# Nanobody variants against a Spo0A homolog

The target is a stage 0 sporulation protein A homolog from Eubacteriales, possibly a single domain of the full protein. The site is a mostly helical surface, where leucines and a phenylalanine lie beside charged side chains and a short loop. All structures and outcomes here are computed predictions, and none comes from an experiment.

Target sequence: MLTIGICDDRPLPRQLLEAFIHLYEEEKDLLFDIHQFGSGEELLEEVNQRGMIFDLLFLDNSMKKLTGLETAKQIRQSASMSVCSIVFVTSADDHDQFRQVQPLHVVCKPGTKEIMDVILERVLVKKGLWSA

Starting nanobody (118 residues): QVQLVESGGGLVQAGGSLRLSCAASGSVSSISVMGWYRQAPGKQRDFLAVISSRGSTYYADSVKGRFTISRDNAKNTAYLQMNSLKVEDTAVYYCAAYTDASTFEPYWGQGTQVTVSS

Here is the predicted structure of the unmutated complex.
Amino acid sequence: MLTIGICDDRPLPRQLLEAFIHLYEEEKDLLFDIHQFGSGEELLEEVNQRGMIFDLLFLDNSMKKLTGLETAKQIRQSASMSVCSIVFVTSADDHDQFRQVQPLHVVCKPGTKEIMDVILERVLVKKGLWSA
Amino acid sequence: QVQLVESGGGLVQAGGSLRLSCAASGSVSSISVMGWYRQAPGKQRDFLAVISSRGSTYYADSVKGRFTISRDNAKNTAYLQMNSLKVEDTAVYYCAAYTDASTFEPYWGQGTQVTVSS
């Protein structure tokens, strides 16, 4: 079972993304463990204080306090999170800054369901949970 | 390129039912997912339900068992059947449509008011 985090300081984008993940669960007859975070600080608290481990994180970069990139840098410093797949969701044109944290993907808004499904498949394959 | 028009809102007593409709027009062949959201006075817009073109559904816990989303692909129309309505269901209800090209930023309708009186 994948553990997935969604981090965006706006509630509606988090809800929309989670809804698409749930539709994927229904379509593939899978069950994911999905968590939303309203800030990078909140996410880091779950990782650092409560020992939460995520297989996949979706990060918006344009958060008001910690950016998605700043949050990802701290995630990469955690040994337990070194293999976590990170996906940035951004409207920005300059994706080079994200390379330093080795993201699985950078989704330029607007994204697509096809891209979402491909990301989930890749993480499932990586974790040995894919069944064709 | 997609336009959405909600209808079916109104005043209803607690325990009652309403059916909302959302008719899509424009580039409707590209719509992969339709959904319903609501916004109560002074609150943020909240997710209620989504339905895919294949009929797969997902519901928020707050409405599961009371609300049913459905879709007529031939009419490009989504419906929200709302049963056992409560005063806290009072809100403006918004339809959303997601195309193959815009997964995270749907097209929105203008909303329809639902008022539940005790």

Numbering is sequential along each chain, with no antibody scheme. At the start, the binder's CDR2 meets target H22, L23 and E27, while CDR3 covers target L16 and F20 and reaches the loop around G111. Every swap is in the binder, and each variant is compared with the reference, the best design so far.

## 1. F104Q

F104, in CDR3, lies against target L17, V89, V107, G111 and M116. Swapping it for glutamine is predicted to be advantageous, and this variant becomes the reference.

Q104 only grazes target K109 and P110. Binder T103 and Y37 lose some packing, while binder S56 gains a hydrogen bond to target E27. The contacts do not fully explain the gain; perhaps burying the ring forces an awkward fit elsewhere.

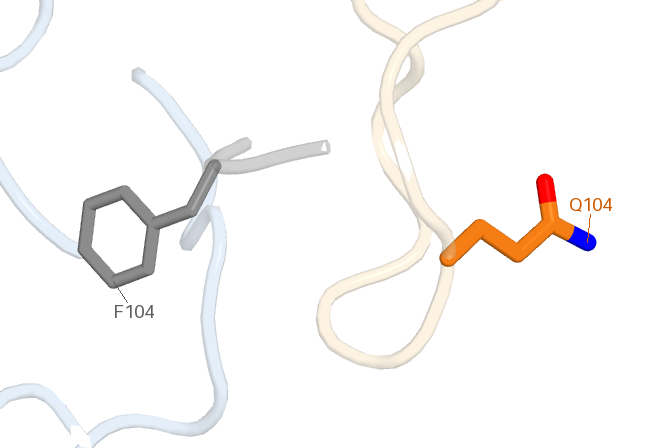
F104Q with the old binder laid onto the new pose, old side chain gray and new orange; target residues, blue in these close-ups, are too distant to be drawn. The close-ups each come from a single predicted structure, whose polar contacts are dashed; some don't hold up in repeat predictions, and the text doesn't count them.

## 2. T57K

T57, in CDR2, brushes target L23 and E26. Lysine is predicted to be tolerated, with no real change, so the reference stays.

K57 hydrogen-bonds to target E26 through its backbone, which suggests that the added charge contributes little.

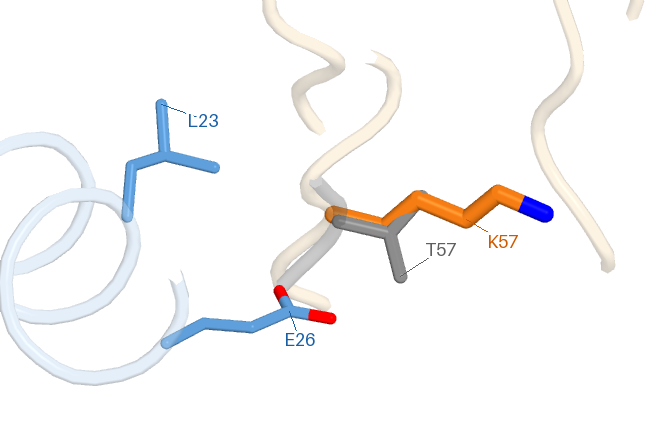
T57K with target L23 and E26.

## 3. T99Q

CDR3's T99 has only a glancing contact with target T112. The swap is predicted to be neutral and is not kept.

Q99 is just as peripheral. Binder D100 comes near the like-charged target E114, and binder Y58 loses its hydrogen bond to target H22, apparently at little cost.

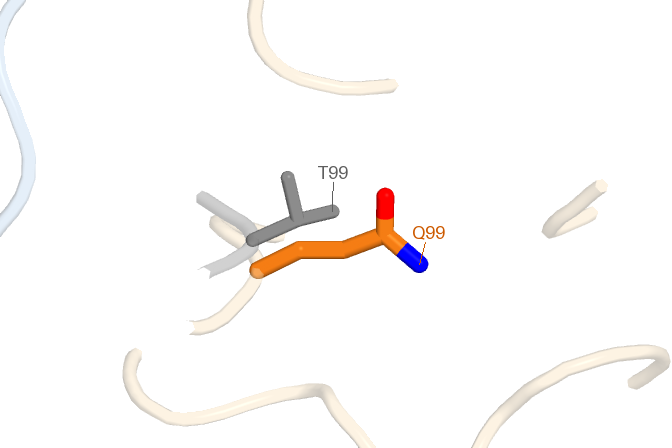
T99Q, with no target residue near enough to draw.

## 4. S32L and Y58D

S32, in CDR1, skims target K113. Y58, in CDR2, rests on target A19 and H22 and hydrogen-bonds to the latter. The pair is predicted to be severely damaging and is dropped.

No reliable pose emerges. Trading a broad ring for a short carboxylate may strip cover from the helix, though either swap could be responsible.

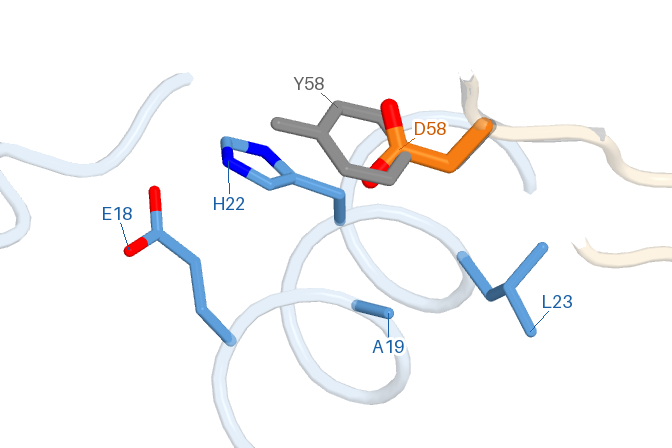
Y58D laid onto the earlier design's pose, with target E18, A19, H22 and L23.

## 5. Y58H and Y98M

Y58 covers target A19 and H22, and CDR3's Y98 sits on target L16 and F20. Replacing both is predicted to be damaging, and the reference stands.

H58 still touches target H22 but loses A19 and the hydrogen bond. M98 keeps both partners, and binder P106 joins it on target L16. A smaller ring and a flexible chain may fit less snugly than the tyrosines.

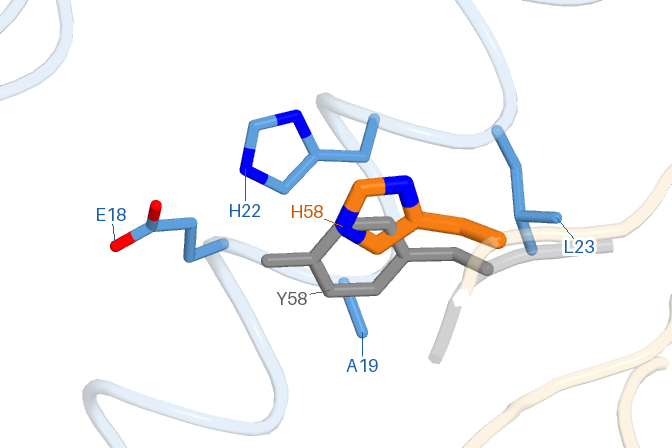
Y58H with target E18, A19, H22 and L23.

## 6. S32D and Y98F

S32 is at the fringe of target K113, while Y98 contacts target L16 and F20. Together these swaps are predicted to be damaging, so the variant is set aside.

Both new residues keep the old contacts, and binder T103 gains one with target K109. D32 forms no salt bridge, and its charge may be unwelcome near target E114, but the contacts reveal no clear cause.

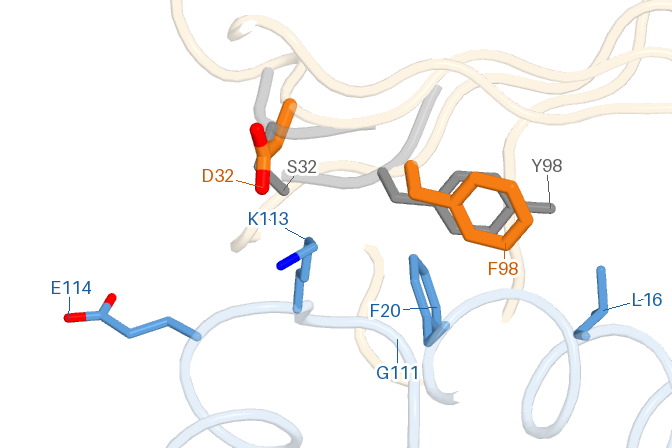
Y98F and S32D with target L16, F20, G111, K113 and E114.

## 7. S32L and R54H

S32 lightly touches target K113. CDR2's R54 forms a salt bridge with target E27, while lying near the like-charged K113. The prediction is heavily damaging, and neither swap is kept.

L32 leans on target E114, H54 hardly reaches E27, and binder S56 loses its hydrogen bond there. Losing both polar links to E27 is a plausible cause, as is placing leucine against a charged surface.

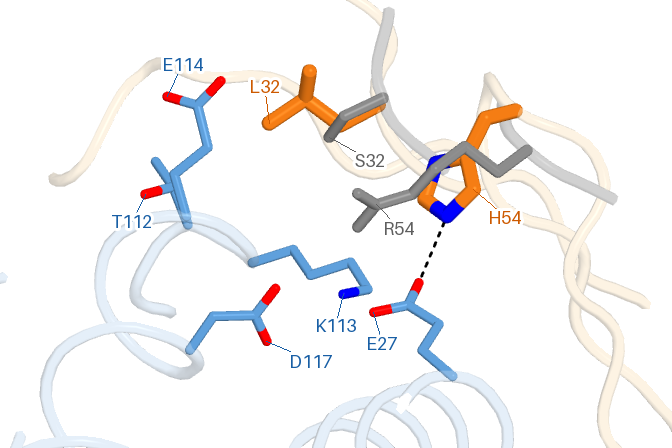
R54H and S32L with target E27, T112, K113, E114 and D117.

## 8. S32G and Y98G

These swaps remove the side chains that graze target K113 and cover target L16 and F20, respectively. The result is predicted to be very damaging, leaving the reference unchanged.

The binder has no dependable placement. Losing the ring probably uncovers the hydrophobic patch, and two glycines may also loosen the loops.

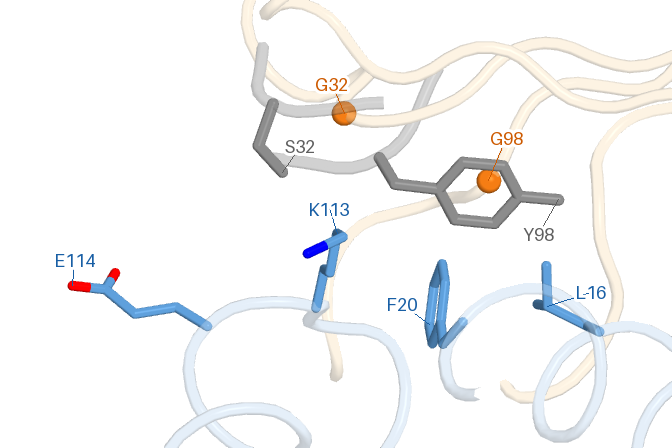
Y98G and S32G with target L16, F20, K113 and E114.

## 9. S56R and D100S

CDR2's S56 touches and hydrogen-bonds to target E27, and CDR3's D100 brushes target T112. This combination is predicted to be damaging and goes no further.

R56 lies along target E26 and E27 without a salt bridge or the old hydrogen bond. S100 stays marginal, near target T112 and E114. Arginine may be too bulky here despite its complementary charge.

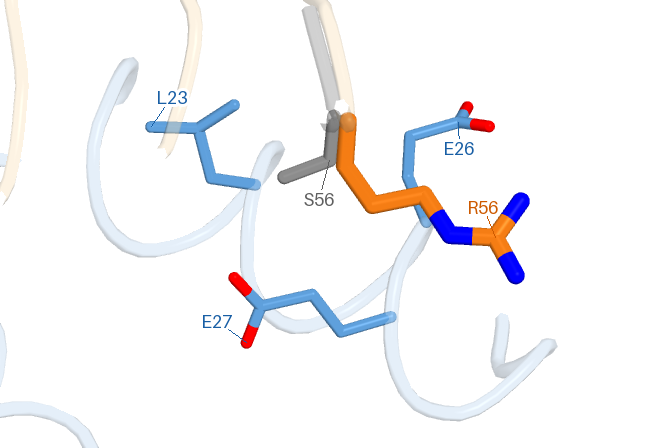
S56R with target L23, E26 and E27.

## 10. S56N and Y98L

S56 bonds to target E27, and Y98 lies over target L16 and F20. Changing the two is predicted to be strongly damaging, so the reference holds.

No trustworthy pose is found. Leucine is hydrophobic but lacks a flat aromatic face, and asparagine may crowd the helix; their effects cannot be separated.

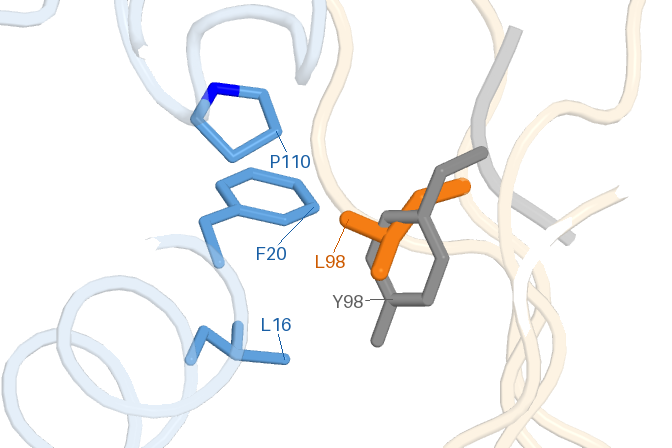
Y98L with target L16, F20 and P110.

## 11. S56T and T57V

S56 hydrogen-bonds to target E27, and its neighbor T57 skims target L23 and E26. The double swap is predicted to be damaging and is discarded.

T56 contacts target L23, E26 and E27 but makes no hydrogen bond, and V57 remains peripheral. Binder R54 loses its salt bridge, and binder Y58 loses target A19. The branched side chain at 56 may nudge CDR2 out of place.

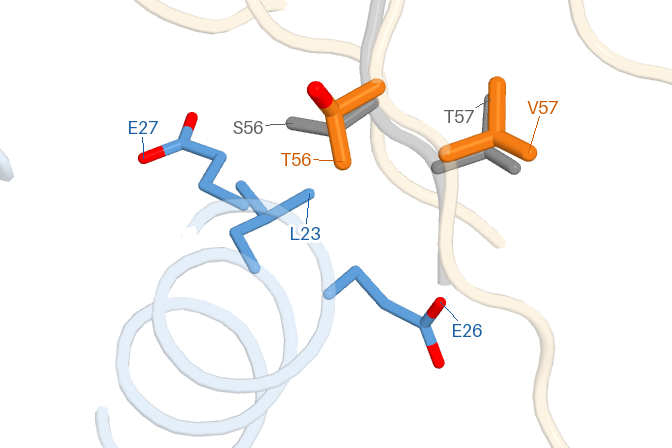
S56T and T57V with target L23, E26 and E27.

## 12. Y58Q

Y58 spans target A19 and H22, with a hydrogen bond to the histidine. Glutamine alone is predicted to be severely damaging and is not adopted.

The pose becomes uncertain. This single swap isolates position 58, and since glutamine can also hydrogen-bond, the ring is probably what matters.

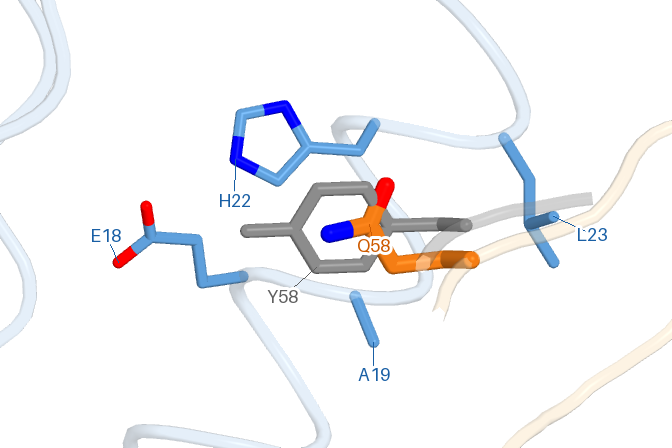
Y58Q with target E18, A19, H22 and L23.

## 13. S102I and P106W

In CDR3, S102 loosely borders target C108, K109, G111, T112 and I115, and P106 grazes target P110. These larger hydrophobic residues are predicted to be damaging, and the reference stays.

I102 finds no consistent partner, although W106 reaches target L16. Added bulk or the loss of proline's rigidity may reshape the loop.

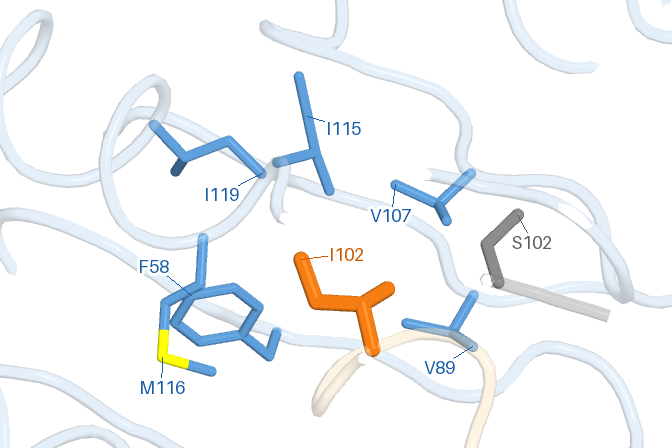
S102I with the old binder laid onto the new pose, showing target F58, V89, V107, I115, M116 and I119.

## 14. Y58E and T99I

Y58 lies on target A19 and H22, whereas T99 scarcely meets target T112. A strongly damaging effect is predicted, so both swaps are left behind.

The complex has no well-defined arrangement. Given the result for Y58Q, losing the ring could be enough to explain this.

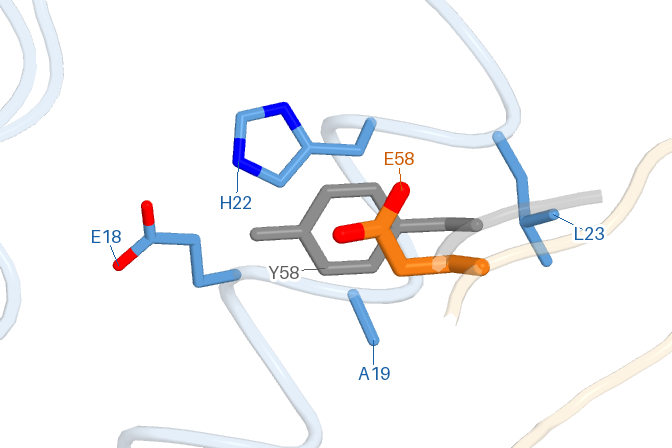
Y58E with target E18, A19, H22 and L23.

## 15. D100E and Q104F

D100 brushes target T112, and Q104 brushes target K109 and P110. Lengthening the acid while restoring phenylalanine is predicted to be damaging, and the reference is retained.

E100 remains marginal. F104 returns to target L17, V89 and M116, and binder Y37 regains target L16, but binder R54 and S56 lose their polar links to target E27. As in variant 1, burying this ring seems to compete with CDR2's fit.

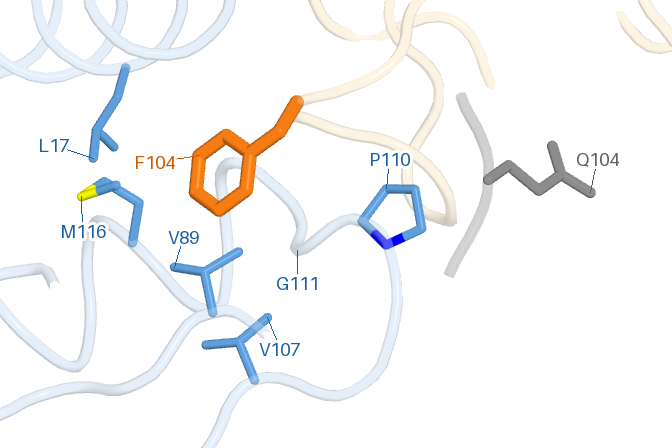
Q104F with the old binder laid onto the new pose, showing target L17, V89, V107, P110, G111 and M116.

## 16. S56A and T103G

S56 hydrogen-bonds to target E27, while CDR3's T103 has no stable target contact. Shrinking both is predicted to be highly advantageous, making this the new reference.

A56 nestles against target L23, E26 and E27, and G103 forms a backbone-to-backbone hydrogen bond with target P110. Binder R54 gains packing against target E27, while binder Y58 loses its hydrogen bond. Smaller residues may let both loops settle closer, though neither swap can be credited alone.

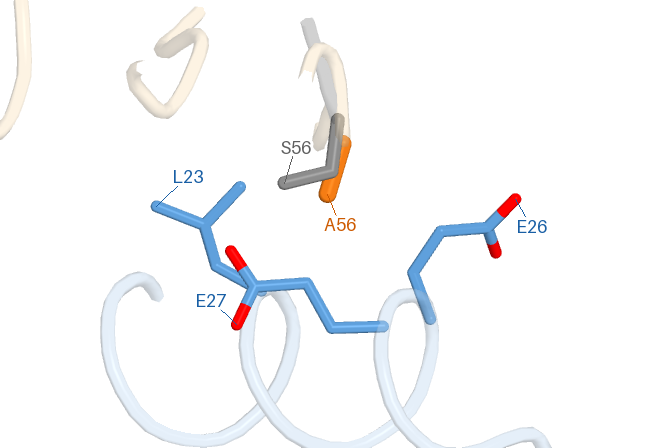
S56A with target L23, E26 and E27.

## 17. Y98F and D100N

Y98 covers target L16 and F20, and D100 sits near the like-charged target E114. The pair is predicted to be advantageous and is carried forward.

F98 keeps both hydrophobic contacts, N100 rests against target E114, and binder S52 loses contact with target K113. Relief of charge repulsion is a plausible reason. Y98F also appears in the damaging variant 6, so its own contribution is unresolved.

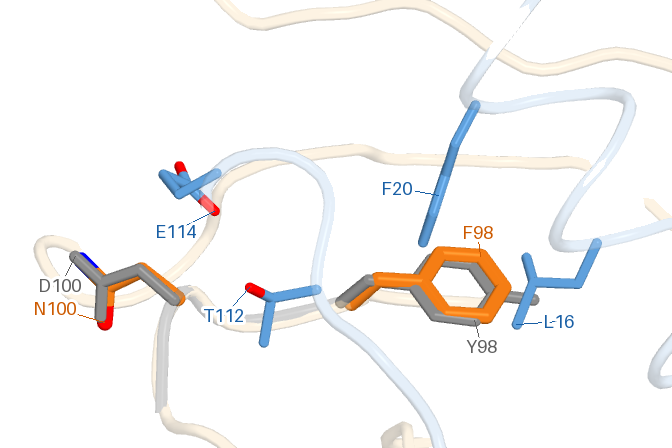
Y98F and D100N with target L16, F20, T112 and E114.

## The resulting design

Variant 17 is the best overall, carrying S56A, Y98F, D100N, T103G and F104Q. It is predicted to be far better than the start, with a confidently modelled interface.

Final sequence: QVQLVESGGGLVQAGGSLRLSCAASGSVSSISVMGWYRQAPGKQRDFLAVISSRGATYYADSVKGRFTISRDNAKNTAYLQMNSLKVEDTAVYYCAAFTNASGQEPYWGQGTQVTVSS

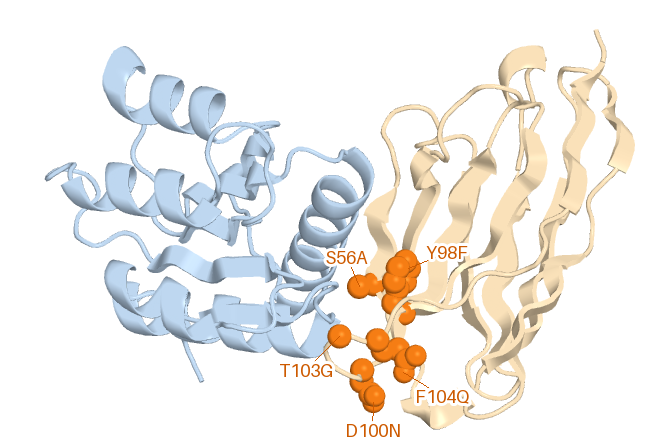
The final complex, target pale blue and binder pale orange, with side chains that differ from the start as orange spheres.

## What this target wants

The predictions favor covering the target helix from L16 to L23 with aromatic and other nonpolar side chains. Binder Y58 on target A19 and H22 has the clearest support, and its ring seems to matter more than its hydrogen bond. Position 98 appears to suit an aromatic over target L16 and F20. Binder V33, F47 and V50 complete the patch, though they are never varied.

Around that patch, the predictions favor small or neutral residues: alanine at binder 56, glycine at 103, asparagine at 100 and glutamine at 104. Only the last is tested alone. In the final model, binder S32 hydrogen-bonds to target E114 and binder S52 to target E27.

The predictions argue against removing the rings at 58 or 98, enlarging 56, or restoring phenylalanine at 104. More tentatively, because the evidence comes from paired swaps, they discourage replacing S32 or R54, adding bulk at 102 and 106, and placing an acid beside target E114.